Nanobody substitutions against a DUF2507 protein

The target is a DUF2507 domain-containing protein from Bacillales.

Target sequence: MELKPEHAETDNGKPTEFGYALFRDHILPSVLGRHEEEILYWAGKELASEFPLFDMDEAPGFFLEAGWGSLSRESPGKREIIYVLEPDPEQVRKGRRCFSVEAGFLAGQYQKIHNRISECRPELDRKQGVVKLTLAWE

Starting nanobody, numbered sequentially along the chain: ELQLVESGGGLVQAGGSLTVSCAASGFTIGDFVTGWSRQAPGKERELVAYIRESGSTNYEDTVKGRFTISRDNAKNTLYLQMNSLKPEDTAMYYCARRNFSSGGSFYWGQGTQVTVSG

Computed backbone of the complex, before any changes:
């Protein structure tokens, strides 16, 4: 087997999928422990302040840009919006990844855009490999 | 890789019409706010029109009623129909897509020149 010169492996300096997974699935859980869901939810709301959207219709584009996966909106209710997130299906099937940052981001954006306190709850559907994000308000 | 390729520019007499197009690749145009900006010689670039993911549109006051932004999601293409063109519409027209990482900025294409004579 012949190895190419090192310059053939100059990867542009961008993070790999593995590097991202190390951070999301190993480092953050290790550091945050049992507070992971709560802290990541708050962090998601802080991201909403730092990266405000024009309206909720921008959320799918932001999710793609952030590498969070494909986000779609399902049937809205009177007091809720249901989003379906399709991240890397491996991450959902393993059941390891916490999606509270994504949920907090949606809740934070809704509150800023509509001036209404809201909450968002992630639910993993490991069989389908998707995450249901239920955004609700009073 | 994200690409925005404008086409359809040219020379048009005042009062005439022209449609410019933008072929997008590397993203689905319906997933982002997209639009058109223009830059006349010696002027700052200005956003002329944009279309939201929902399909709702916004226009700069000086083109409202004369320009129509639209898109074809099946072709992943954005359009700007320009009617009742005036010499002050002469500019390089750029296709744009929302850029979240730059705080409200846009990605731009290479532009297509529209020149209105008379």
């Amino acid at each position: 087997m012949e190895l190419k010169p090192e310059h053939a492996e100059t990867d542009n300096g961008k993070p790999t999928e593995f590097g991202y997974a190390l951070f999301r699935d190993h480092i953050l859980p290790s550091v945050l422990g049992r507070h992971e869901e709560e802290i990541l939810y708050w962090a998601g709301k802080e991201l909403a302040s730092e990266f405000p959207l024009f309206d909720m219709d921008e959320a799918p584009g932001f999710f793609l840009e952030a590498g969070w996966g494909s986000l779609s909106r399902e049937s809205p209710g009177k007091r809720e919006i249901i989003y379906v997130l399709e991240p890397d299906p491996e991450q959902v099937r393993k059941g390891r990844r916490c999606f509270s940052v994504e949920a907090g981001f949606l809740a934070g954006q809704y509150q800023k855009i509509h001036n209404r306190i809201s909450e968002c709850r992630p639910e993993l559907d490991r069989k389908q490999g998707v995450v249901k994000l239920t955004l609700a308000w009073e | 890789e994200l690409q925005l390729v404008e086409s359809g520019g040219g020379l048009v007499q005042a009062g005439g019409s022209l449609t410019v197009s933008c072929a997008a690749s590397g993203f689905t145009i319906g997933d982002f706010v997209t639009g058109w900006s223009r830059q006349a010689p010696g002027k700052e670039r200005e956003l002329v029109a944009y279309i939201r993911e929902s399909g709702s549109t916004n226009y700069e006051d000086t083109v409202k009623g004369r320009f129509t932004i639209s898109r074809d999601n099946a072709k992943n293409t954005l359009y700007l129909q320009m009617n009742s063109l005036k010499p002050e519409d002469t500019a390089m027209y750029y296709c744009a897509r929302r850029n979240f990482s730059s705080g409200g900025s846009f990605y731009w294409g290479q532009g297509t020149q529209v020149t209105v004579s008379g």

All structures and binding outcomes here are computer predictions, not measurements.

What does R52L/N99L do to the starting design? Predicted affinity is higher, and this becomes the reference, the design on which further substitutions are made. In CDR2, a salt bridge to target D55 gives way to simple packing. In CDR3, L99 grazes target E65, where N99 had no steady contact, and the backbones of binder F100 and S101 gain hydrogen bonds to that glutamate. These bonds may outweigh the lost salt bridge, but neither substitution can be credited alone.

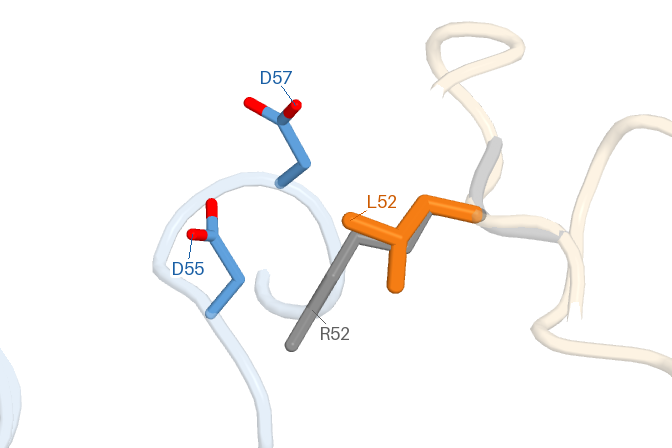
R52L near target D55 and D57, with the old binder laid onto the new pose, the old side chain gray, the new one orange and target residues blue. Dashes in these pictures mark polar contacts in a single prediction; only those that persist from model to model count as bonds in the text.

How does D31L/L99A compare with that reference? It is a poorer predicted binder and is dropped. In CDR1, D31 rested against target L64, while L31 only brushes G61 and L64. A99 loses touch with target E65, and binder S101 loses its hydrogen bond there, so a looser CDR3 may be part of the cost.

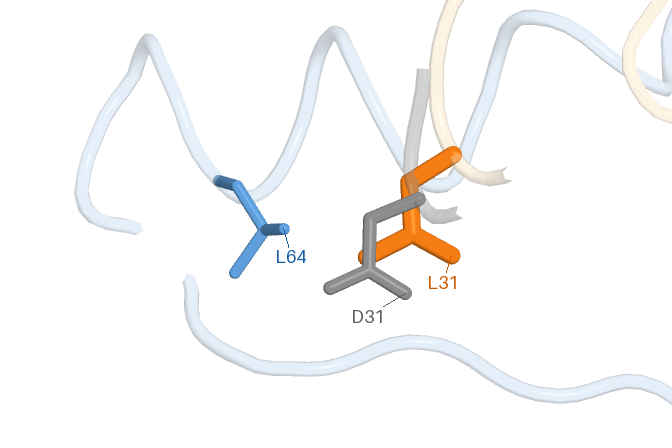
D31L beside target L64.

What follows from E53P/S102L? The pair is predicted to improve binding and is carried forward. Binder E53 lay against target E58 and hydrogen-bonded to the backbone of G61; in a shifted pose, P53 meets target D57. Removing a negative charge from this acidic patch plausibly helps. Binder position 102 has no steady contact before or after, though its contribution cannot be separated out.

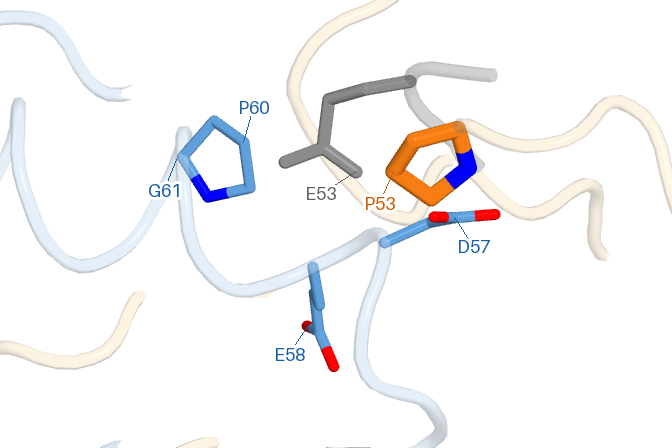
E53P with target D57, E58, P60 and G61.

What happens with P53W? Predicted affinity is much lower, so proline stays. Tryptophan keeps the contact with target D57 and also reaches P60, but the pose moves. The large ring may not fit without displacing the binder.

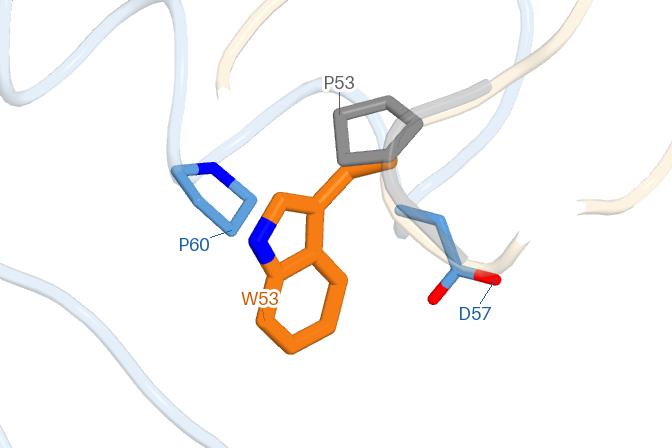
P53W near target D57 and P60, with the old binder laid onto the new pose.

How does F32Q/L99H fare? It underperforms badly in silico and is discarded. Binder F32 lay against target G61, which Q32 hardly reaches. H99 hydrogen-bonds to target E65 where leucine had packed, and the pose shifts. Polar groups seem a poor exchange for nonpolar packing at one or both sites.

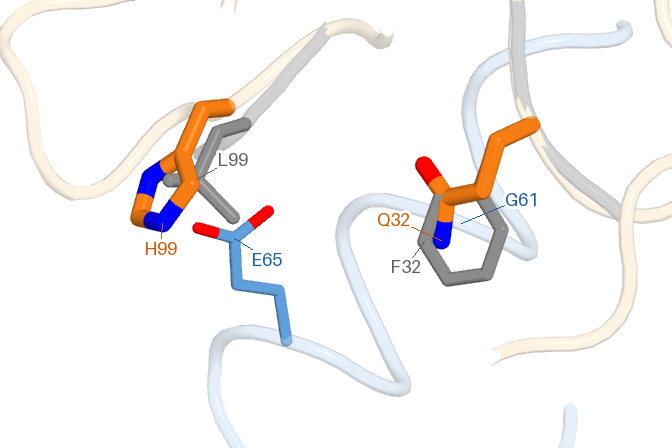
F32Q/L99H near target G61 and E65, with the old binder laid onto the new pose.

What is the effect of L99R/F100Y? It is predicted to impair binding severely, and the reference stands. Despite its complementary charge, R99 only skims target E65, against which L99 sat. Y100 keeps the phenylalanine's contacts with target L53, E58, F62 and E65 and adds G61 in a shifted pose. Lost leucine packing or the cost of accommodating a hydroxyl could be responsible.

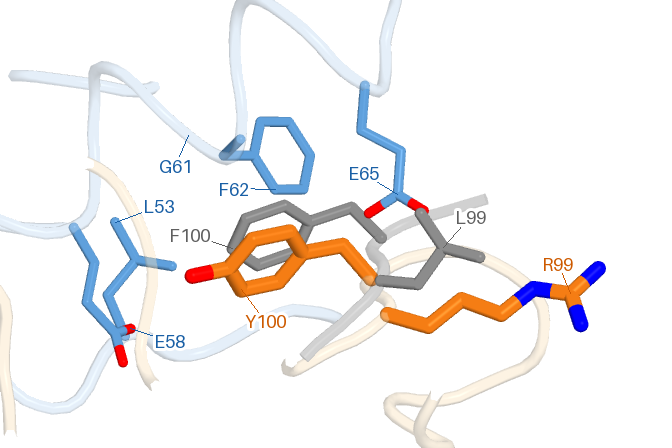
L99R/F100Y among target L53, E58, G61, F62 and E65, with the old binder laid onto the new pose.

What does a trial of D31L alone show? This is a better predicted binder and becomes the reference. Aspartate lightly touched target G61 and L64; leucine brushes these along with D57, E58 and P60. Such faint contacts explain little, but shedding a negative charge near an acidic helix may help. The result casts suspicion on L99A in the earlier pairing, although the reference has changed since then.

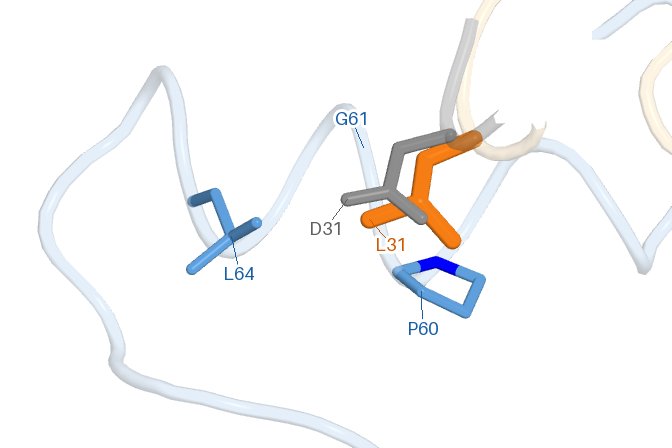
D31L with target P60, G61 and L64.

Does F32I change the prediction? It is expected to hurt binding and is not kept. Isoleucine still contacts target G61, so no lost partner explains the result. Glycine leaves a helix surface exposed, and a flat ring may cover it better than a branched chain.

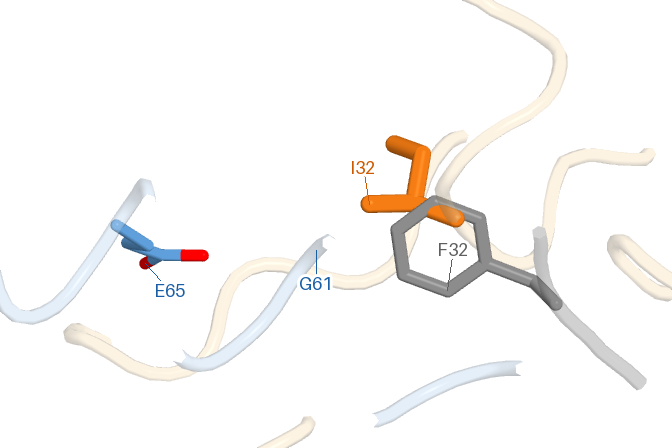
F32I near target G61 and E65.

And what about F32L? Predicted affinity is far lower, and F32 remains. Leucine likewise sits against target G61, this time with a shift in pose. Together, the isoleucine and leucine trials suggest that this site depends on shape as well as hydrophobicity.

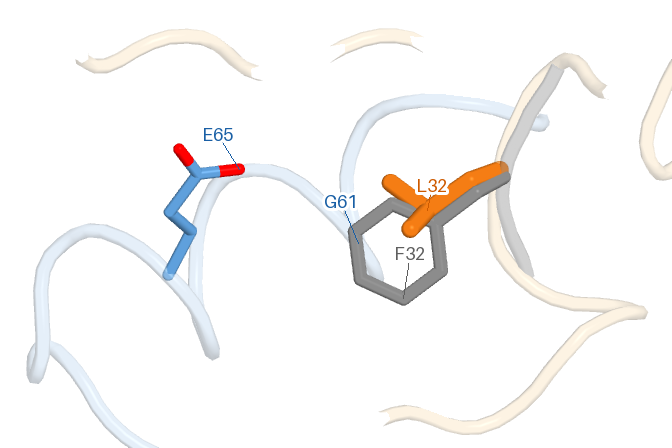
F32L near target G61 and E65.

Where does S54N/F100K leave the design? It is a much poorer predicted binder and is set aside. Binder S54 hydrogen-bonded to target D55, whereas N54 only grazes D55 and D57. K100 holds none of the ring's contacts with target L53, E58, F62 and E65. The pose moves, and the backbone bonds from binder positions 100 and 101 to target E65 disappear. Positive charge apparently cannot replace the ring's packing, though either substitution may contribute to the outcome.

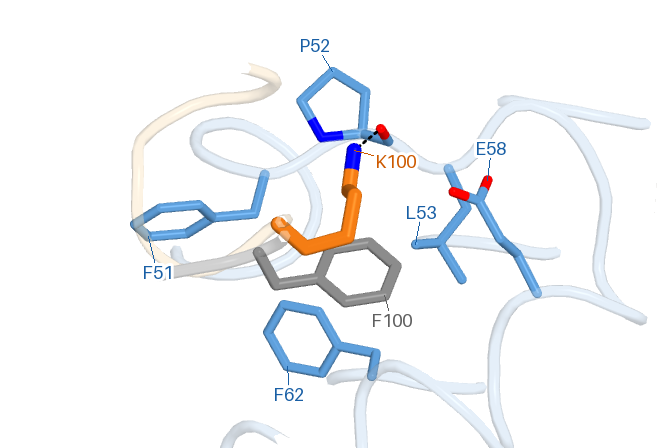
F100K with target F51, P52, L53, E58 and F62, the old binder laid onto the new pose.

What does P53A do? Predicted affinity is about the same, and the reference keeps proline. Both residues nestle against target D57 and E58. Given the tryptophan result, a compact, uncharged side chain seems to matter more than proline's rigidity.

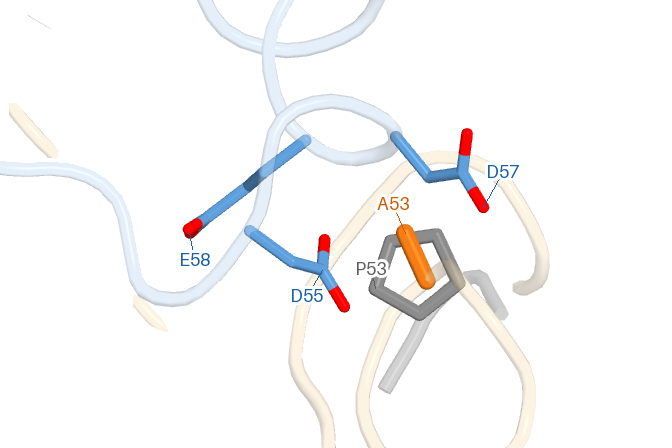
P53A beside target D55, D57 and E58.

How does the design respond to S101Y? It performs comparably in silico, and serine is retained. The pose shifts, but the hydrogen bond to target E65 persists. That bond comes from the binder's backbone, which probably explains why so different a side chain is tolerated.

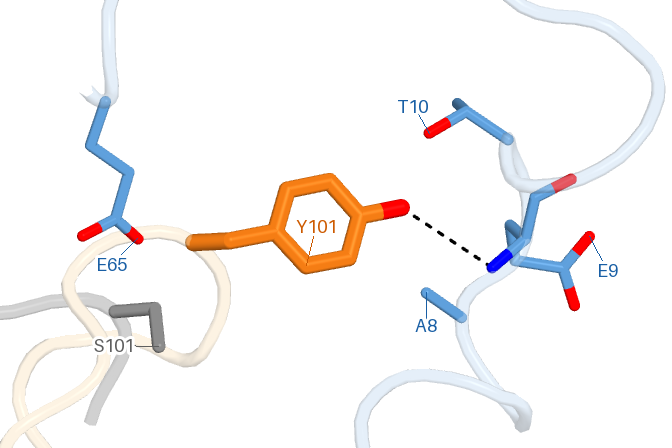
S101Y with target A8, E9, T10 and E65.

What comes of L52R/L102S, which restores two starting residues? Predicted binding is essentially unchanged, so both leucines stay. R52 lies against target F54, as leucine did, and regains the salt bridge to D55; binder position 102 still has no steady partner. A salt bridge may yield little once its charges shed water. The result hints that N99L and E53P drove their respective pairs, though neither is tested alone.

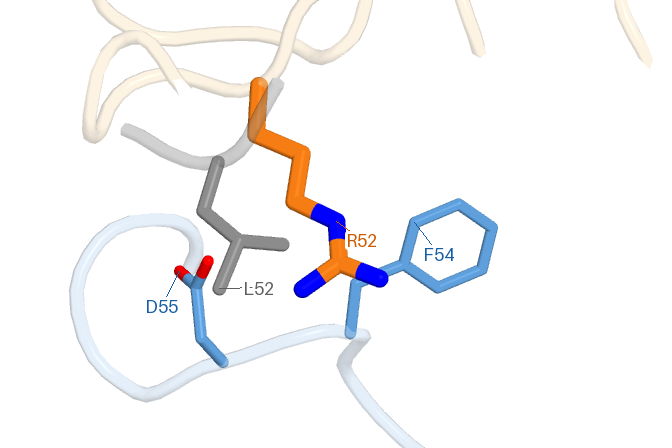
L52R beside target F54 and D55.

What is predicted for P53N/R97N? The pair is expected to hurt binding greatly and is dropped. N53 stays against target D57 and hydrogen-bonds to its backbone, but lacks proline's contact with E58. N97 forfeits the arginine's salt bridge to target E65, and binder F100 no longer packs there either. A weaker hold on that glutamate is a likely cause, although the substitution at 53 may share the blame.

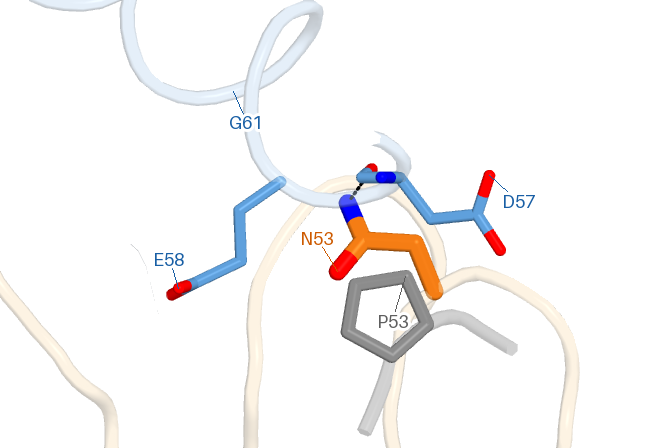
P53N with target D57, E58 and G61.

How does R98L/F100D measure up? It underperforms in silico and is not adopted. L98 still meets target F54 but loses the arginine's salt bridge to E58 and hydrogen bond to the P52 backbone. D100 gives up the phenylalanine's contacts and merely brushes target F54 as the pose shifts. Lost anchoring and a new negative charge near an acidic surface could both contribute.

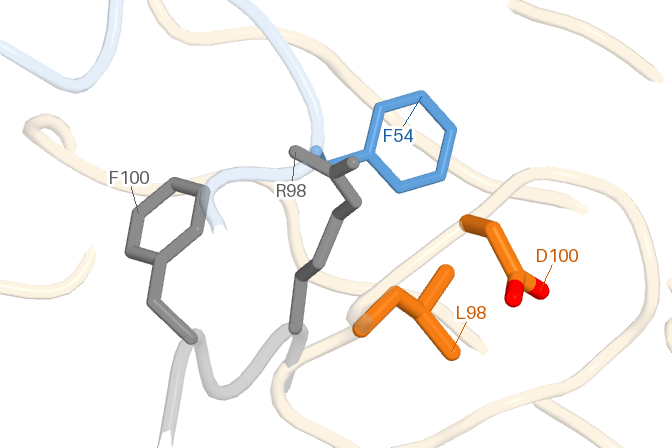
R98L/F100D near target F54, with the old binder laid onto the new pose.

The best design overall carries D31L/R52L/E53P/N99L/S102L, and its predicted affinity is far higher than that of the starting nanobody, with a confidently modelled interface.

Final sequence: ELQLVESGGGLVQAGGSLTVSCAASGFTIGLFVTGWSRQAPGKERELVAYILPSGSTNYEDTVKGRFTISRDNAKNTLYLQMNSLKPEDTAMYYCARRLFSLGGSFYWGQGTQVTVSG

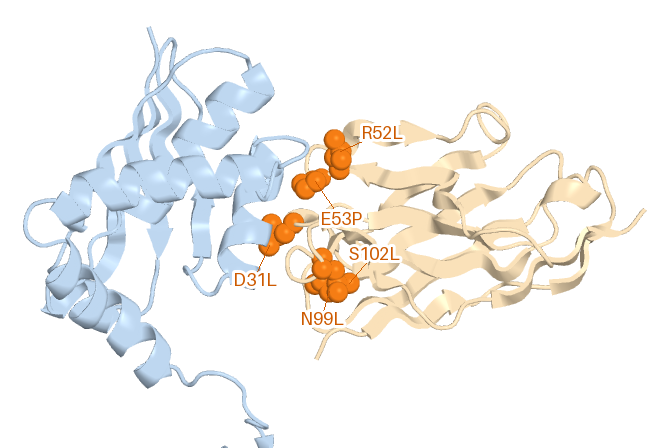
The final complex, with the target pale blue, the binder pale orange and side chains that differ from the start as orange spheres.

The predictions favor a binder whose CDR3 grips this acidic, partly hydrophobic surface. Binder R97 and R98 pair with target E65 and E58, respectively, while binder L99 rests against target E65. Binder F100 fits among target L53, E58, F62 and E65, and the backbone at 100 and 101 hydrogen-bonds to that last glutamate. The apparent preference for arginine at 97 and 98, leucine at 99 and phenylalanine at 100 rests on contacts and paired substitutions.

Elsewhere on the binder, the predictions favor phenylalanine at 32 over target G61, leucine rather than aspartate at 31, and proline or alanine at 53. Binder V33, Y50 and L52 cover target F54, and binder S54 hydrogen-bonds to target D55, while positions 52, 101 and 102 tolerate the alternatives tried. The predictions argue against acidic side chains facing the target's acidic helix, a bulky residue at 53, branched aliphatic replacements at 32, and substitutions that strip CDR3 of its salt bridges or nonpolar packing.